Designing an antibody against MJ1618

How does an antibody hold on to a surface where acidic side chains sit among histidines, tyrosines and greasy patches? Covering a carboxylate strips away its water, so the binder must offer polar partners while also fitting the nonpolar groups next door. That is the problem posed by this site on MJ1618, an uncharacterized protein from Methanocaldococcus jannaschii. All structures and binding effects described here come from computation rather than experiment.

The target sequence is: MITMKIIKTEYDKIKPYITKDGSIIRELLHPNIYKGVKQSLAEAIVPVGSKTLLHKHYTSEEIYYILEGRGLMTLDNEKFEVKKGDTIYIPPKTPHKIENIGNVPLKILCCSYPPYSHEDTEILE

The starting antibody Fv is: VH: QVQLVQSGAEVKKPGSSVKVSCKASGGDFDGAIYSWVRQAPGQGLEYLGWIKYGRNLIKYNEKFKGRVTITADKSTSTAYMELSSLRSEDTAVYYCARREEEIYDSPGYGEYWGQGTMVTVSS VL: DVVMTQSPLSLPVTLGQPASISCRSSQSVLYYRGYTLLYWFQQRPGQSPRRLIYKESYRDSGVPDRFSGSGSGTDFTLKISRVEAEDVGVYYCMQFVNRRFTFGQGTKLEIK

Backbone model:
Amino acid sequence: MITMKIIKTEYDKIKPYITKDGSIIRELLHPNIYKGVKQSLAEAIVPVGSKTLLHKHYTSEEIYYILEGRGLMTLDNEKFEVKKGDTIYIPPKTPHKIENIGNVPLKILCCSYPPYSHEDTEILE
Amino acid sequence: QVQLVQSGAEVKKPGSSVKVSCKASGGDFDGAIYSWVRQAPGQGLEYLGWIKYGRNLIKYNEKFKGRVTITADKSTSTAYMELSSLRSEDTAVYYCARREEEIYDSPGYGEYWGQGTMVTVSS
Amino acid sequence: DVVMTQSPLSLPVTLGQPASISCRSSQSVLYYRGYTLLYWFQQRPGQSPRRLIYKESYRDSGVPDRFSGSGSGTDFTLKISRVEAEDVGVYYCMQFVNRRFTFGQGTKLEIK
């Protein structure tokens, strides 16, 4: 009998951590915890008046999906506003950051393939 | 369980190159990060660089200005470090080390070290 | 670049007594995704280094509970609650920041 391994995480059981820039991160799914998965998914919450650091990933592409709030996205040399329901593709090696320009927390799902890793990520500022 | 076995001691002349090997047994070669660290006699540890073969990621200590080349060969599960334009100051024990990537709240995987390779640079 | 400064550089300790080693970073060791990648290593005489502590305060497998790590921001401490003869060696802190590893200069622990 072949038994499929079910991988489900529960939001309320995931311990968040706070970044130096004040963002709140939950690693919702990552292969370092659940071996065999090929992607990672995290929730990032950028507080009102805050922004992430400019950074890039050498090998990962990312998709940001905006769950709540309004942001100003920097992607390479372009800046544009994003809002709830927007999807942003971030190619590998592309500098990016996002600033909360709204009056509520900016909530973002971050999907990465290959999975997020510190070794793949360079902070540019 | 992972084991790292390094190549044997080398005696080199100034201006030449040395290539140290680090053969891994056990574990997932693609999933690991291999680092190179050296220690001159009576001195502390000095980082040279690291490679993650499975993601084609390499980072060098800028101090060495391109004299260090780190490579890997998955078919033999072996990591390599080559140091060129050798100077007497490069006399040291050279270590390889292996670790897994970490994220918040994940258990740390063990870190494994090779036995060290003495490289002596003398005229 | 980042500089890791250890204190003291030499630490003679009476057997059975506690020991404390400080490590100071010239920059915060927090990452973009906000946790400390600070490590402590032990090198016994004639041996390869061995990791004791990862992520500031987590003990590696097989490391006795008399070893503990703590700290925040730029200041970190390794403590040994009761020094044993086998603890003789050199202790190094190390951090991983922005894809680079940096070691402290080492602290030599000796039994007096």

Numbering is sequential along each chain. Antibody residues are marked heavy or light, and all others belong to the target. Each variant is built on the running best and compared with it.

What happens when light p.Tyr31Asp puts a small acid in CDR-L1? Predicted affinity decreases. The tyrosine rests against target His118, whereas the aspartate hydrogen-bonds to His118 and Tyr116. In this setting, those bonds apparently do not make up for the lost ring, and the starting design stays.

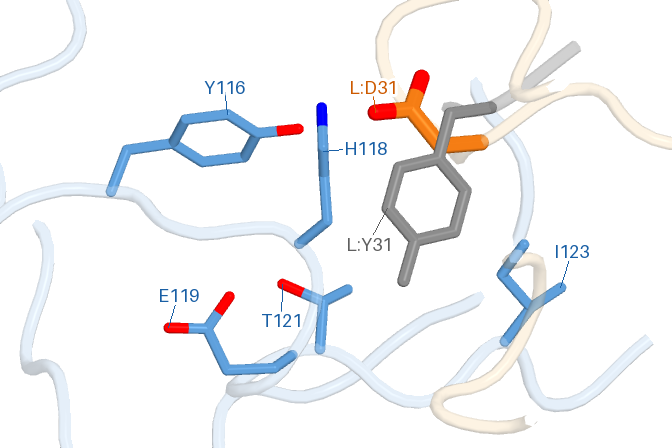
Light p.Tyr31Asp, with the old side chain in gray, the new one in orange and target residues, including Tyr116 and His118, in blue. Only one of the repeated predictions is pictured each time, with dashes for its possible hydrogen bonds; a bond that most other predictions lack is treated as absent in the text.

How do light p.Leu30Trp and p.Arg33Ile fare together? Predicted binding is about the same, so neither is kept. The tryptophan retains the leucine's contact with target Lys20 and reaches Leu53 and Ile123, while the isoleucine gives up the arginine's salt bridge to Glu27. Added packing may offset the lost charge pair.

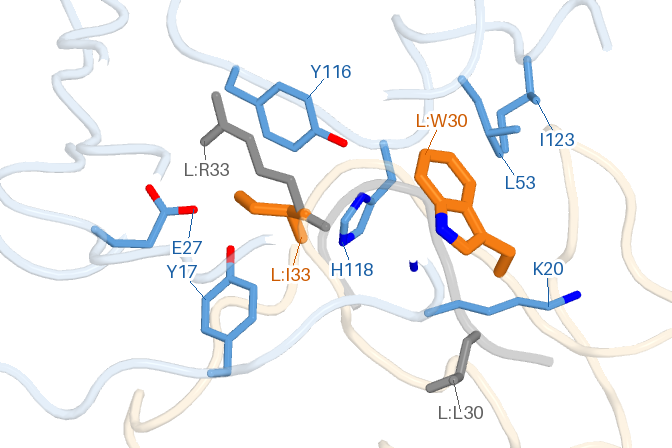
Light p.Leu30Trp and p.Arg33Ile near target Tyr17, Lys20, Glu27 and Ile123.

What does heavy p.Tyr104Pro do in CDR-H3? The predicted effect is slightly positive, and this variant becomes the running best. Both side chains lie against target Tyr17, so the contacts do not explain the gain. Proline may help by restricting the loop's backbone.

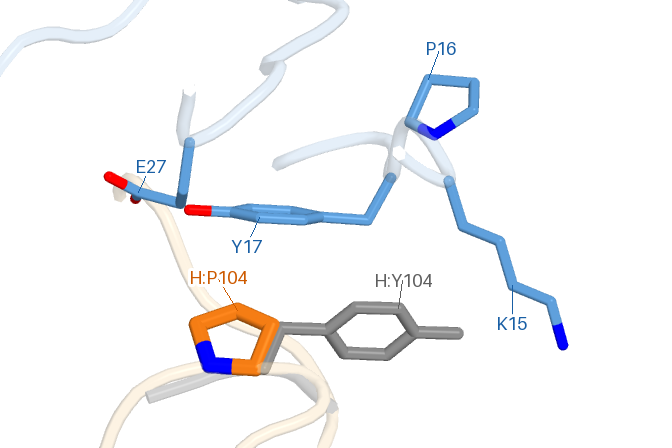
Heavy p.Tyr104Pro beside target Pro16 and Tyr17.

What comes of combining light p.Leu30Gln, p.Tyr32Ile and p.Tyr35His? The variant is predicted to bind more weakly and is dropped. The glutamine still meets target Lys20, the isoleucine adds Leu53 to the tyrosine's His55 and Ile123 contacts, and the histidine gains Tyr17. Elsewhere, heavy Glu101 loses its packing against Ser117 and Glu119. No single substitution can be blamed.

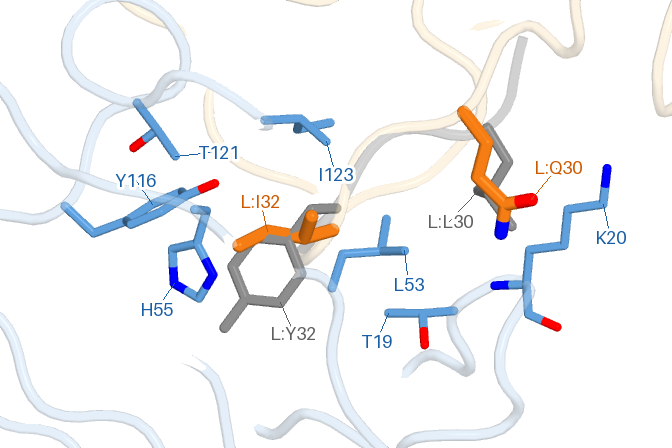
Light p.Leu30Gln and p.Tyr32Ile with target Lys20, Leu53, His55 and Ile123.

What about heavy p.Ile103Tyr with light p.Tyr31Asp? The pair is computed to be unfavorable and is set aside. The new tyrosine keeps the isoleucine's contact with target Asn32 but trades His30 for Glu27 and Ile33, while the aspartate stays against His118. Target Glu119 also switches salt-bridge partners, from heavy Arg99 to heavy Lys52.

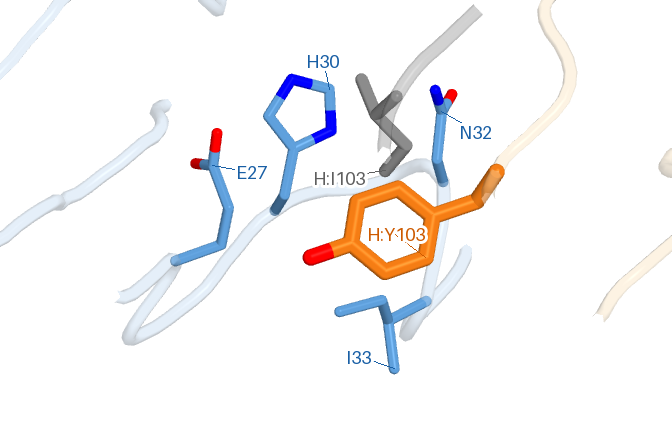
Heavy p.Ile103Tyr among target Glu27, His30, Asn32 and Ile33.

And heavy p.Ile103Tyr alone? Predicted affinity hardly moves, and the running best stands. The ring keeps target His30 and leaves Asn32 for Pro31, Tyr116 and Ser117. This suggests that the preceding loss comes from light Asp31 or from the pairing.

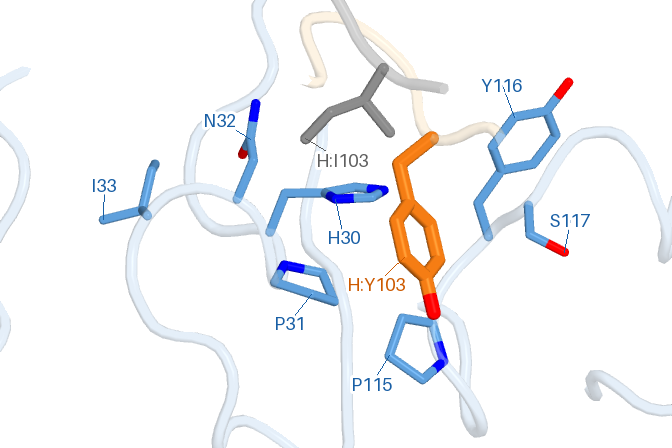
Heavy p.Ile103Tyr with target His30, Pro31, Tyr116 and Ser117.

What follows from heavy p.Ile33Thr plus light p.Tyr31Asp and p.Tyr32Ile? This variant is predicted to bind more tightly, and all three substitutions carry forward. In CDR-H1, heavy Ile33 only presses against target Glu119, whereas threonine also offers a hydrogen bond, and heavy Lys52 gains a salt bridge to the same acid. Light Asp31 keeps His118 and bonds to Tyr116. Light Ile32 adds Leu53, Tyr116 and Thr121 to the existing His55 and Ile123 contacts.

A hydroxyl beside a covered carboxylate is a plausible source of the gain, especially as both light substitutions appear in earlier setbacks. Still, the threonine is not tested alone, so the credit belongs to the trio.

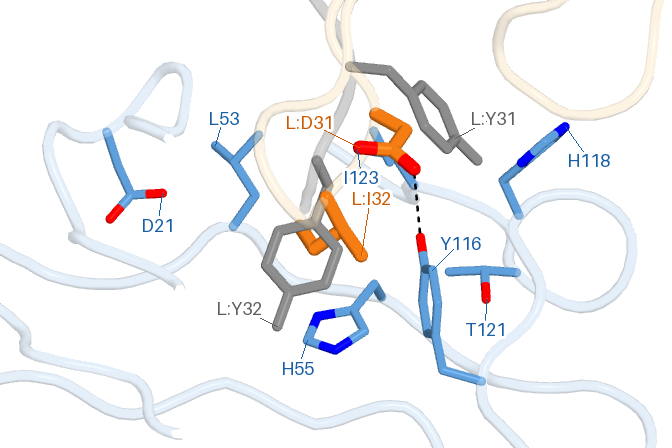
Light p.Tyr31Asp and p.Tyr32Ile near target His55, Tyr116, His118 and Ile123.

How does CDR-H3 respond to heavy p.Ser106Asp? The predicted effect is negative, so serine stays. It only grazes target Asn32 and Ile33, while the aspartate settles against Ile33. Placing a charge beside that hydrocarbon probably costs hydration with little in return.

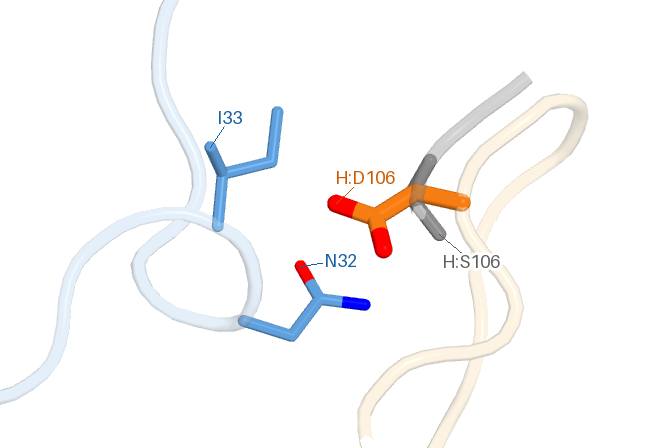
Heavy p.Ser106Asp beside target Asn32 and Ile33.

Does light p.Tyr58Asn in CDR-L2 make a difference? The computed effect is roughly neutral, and the substitution is not adopted. The tyrosine hydrogen-bonds to target Lys15 and Tyr17, while the shorter asparagine finds no lasting partner. Those bonds seem to contribute little overall.

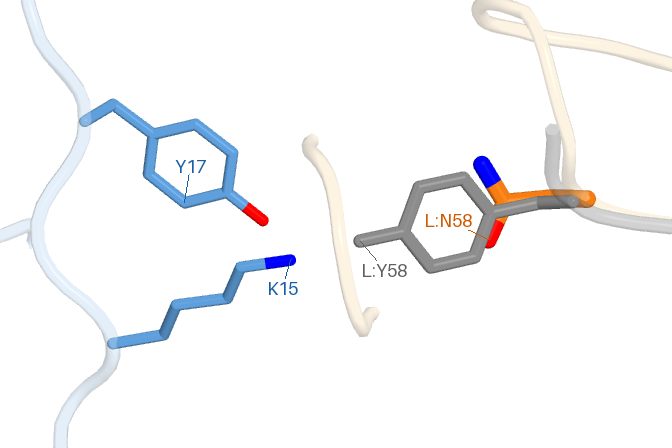
Light p.Tyr58Asn with target Lys15 and Tyr17.

What if heavy p.Ile103Tyr comes with light p.Thr36Asp? Predicted affinity decreases, and both are discarded. The tyrosine keeps the isoleucine's current contacts, target His30 and Ile33, adds Glu27 and Asn32, and hydrogen-bonds to His30. Light position 36 has no persistent target contact before or after, but heavy Glu101 loses its hold on Ser117. The added acid may act indirectly, through loop shape or charge.

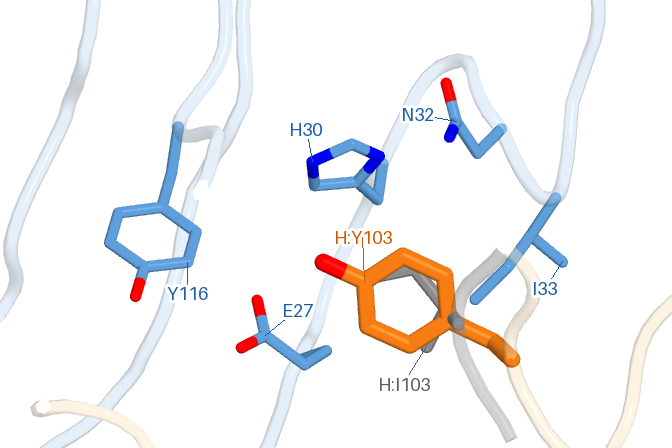
Heavy p.Ile103Tyr near target Glu27, His30, Asn32 and Ile33.

What is the effect of light p.Gly34Asn? The variant is predicted to bind far more weakly, so glycine remains. The glycine just brushes target Tyr17, Ile18 and Thr19, whereas asparagine leans on Thr19 and hydrogen-bonds to Ser23. Across the interface, heavy Lys52 loses its bridge to Glu119 and heavy Glu101 loses Ser117. Perhaps CDR-L1 needs glycine's small size or backbone freedom to seat the antibody.

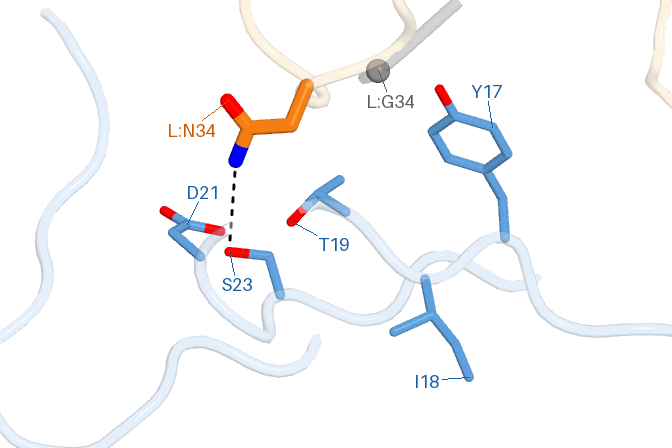
Light p.Gly34Asn alongside target Tyr17, Thr19 and Ser23.

Where does heavy p.Gly108Ser with light p.Ile32Tyr and p.Tyr58Asn lead? The combination is computed to be strongly unfavorable and goes no further. Heavy position 108 has no stable target contact either way. The restored light Tyr32 hydrogen-bonds to target His55 but loses Leu53 and Tyr116, and light Asn58 again releases Lys15 and Tyr17. Since that last substitution is neutral alone, suspicion falls on the other two or on the combination.

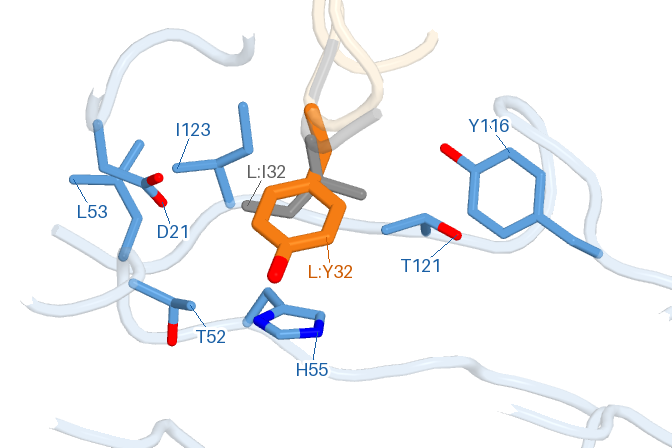
Light p.Ile32Tyr among target Leu53, His55, Tyr116 and Ile123.

How about heavy p.Leu57Tyr with light p.Ile32Arg and p.Phe96Tyr? Predicted affinity decreases sharply, leaving the running best unchanged. Heavy Tyr57 exchanges target Asp120 for Tyr58. Light Arg32 abandons Leu53, His55 and Thr121 and reaches Thr19 and Lys20, while light Tyr96 bonds to Glu119 but loses its packing on His118. The antibody also shifts on the target, making individual effects hard to separate.

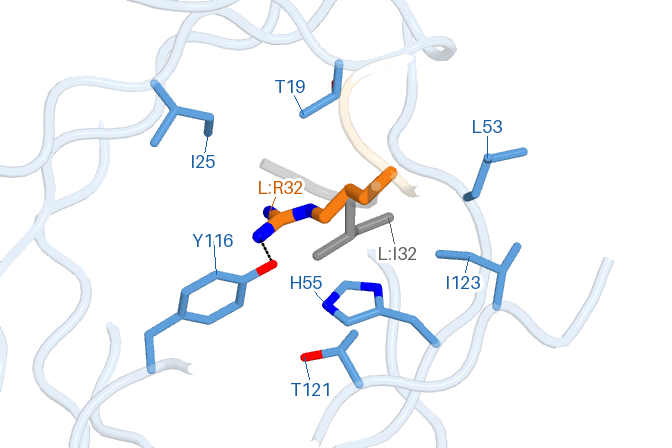
Light p.Ile32Arg with target Thr19, Leu53, Tyr116 and Ile123.

What if heavy p.Ile103Tyr is paired with light p.Leu37Gln? Predicted affinity increases, and both are kept. The tyrosine again adds target Glu27, Asn32 and a hydrogen bond to His30. The glutamine touches His118 as the leucine does, and heavy Glu101 gains a bond to the backbone of Glu119. Because the tyrosine makes the same contacts in the unfavorable pairing with light Asp36, its partner seems to matter. A neutral amide may suit the polar surroundings of His118, though the glutamine is never tested alone.

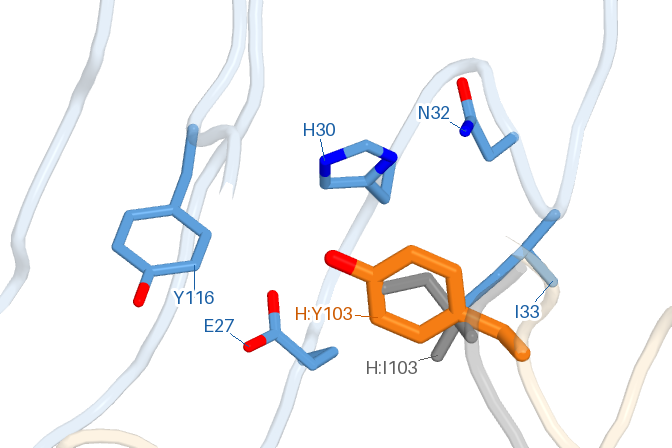
Heavy p.Ile103Tyr alongside target Glu27, His30, Asn32 and Ile33.

This variant is the overall best, with a confidently modelled interface and far tighter predicted binding than the start. It carries heavy p.Ile33Thr, p.Ile103Tyr and p.Tyr104Pro, and light p.Tyr31Asp, p.Tyr32Ile and p.Leu37Gln.

Its sequence is: VH: QVQLVQSGAEVKKPGSSVKVSCKASGGDFDGATYSWVRQAPGQGLEYLGWIKYGRNLIKYNEKFKGRVTITADKSTSTAYMELSSLRSEDTAVYYCARREEEYPDSPGYGEYWGQGTMVTVSS VL: DVVMTQSPLSLPVTLGQPASISCRSSQSVLDIRGYTQLYWFQQRPGQSPRRLIYKESYRDSGVPDRFSGSGSGTDFTLKISRVEAEDVGVYYCMQFVNRRFTFGQGTKLEIK

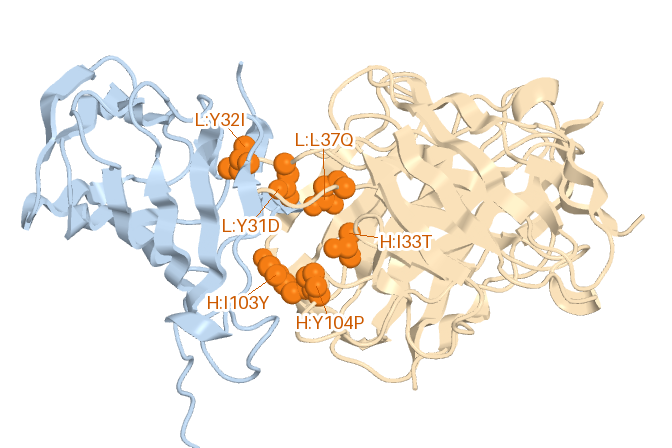
The final complex, with the target in pale blue, the antibody in pale orange and side chains that differ from the start as orange spheres.

So what does this target want? The predictions favor positive charges and hydrogen-bond donors around its acids. Heavy Thr33, Lys52 and Arg99 partner target Glu119, with heavy Trp50 and light Phe96 providing aromatic walls. Heavy Arg55 pairs with target Asp120, light Arg99 with Glu122, and light Arg33 with Glu27.

Around that core, the predictions favor a branched hydrocarbon at light 32, glutamine at light 37, tyrosine at heavy 103 and aspartate at light 31, but only in particular combinations. Alone, that tyrosine is neutral and that aspartate unfavorable. Proline at heavy 104 brings a slight predicted benefit by itself. The models also favor keeping glycine at light 34 and avoiding an acid at heavy 106, and less certainly an acid at light 36 or arginine at light 32.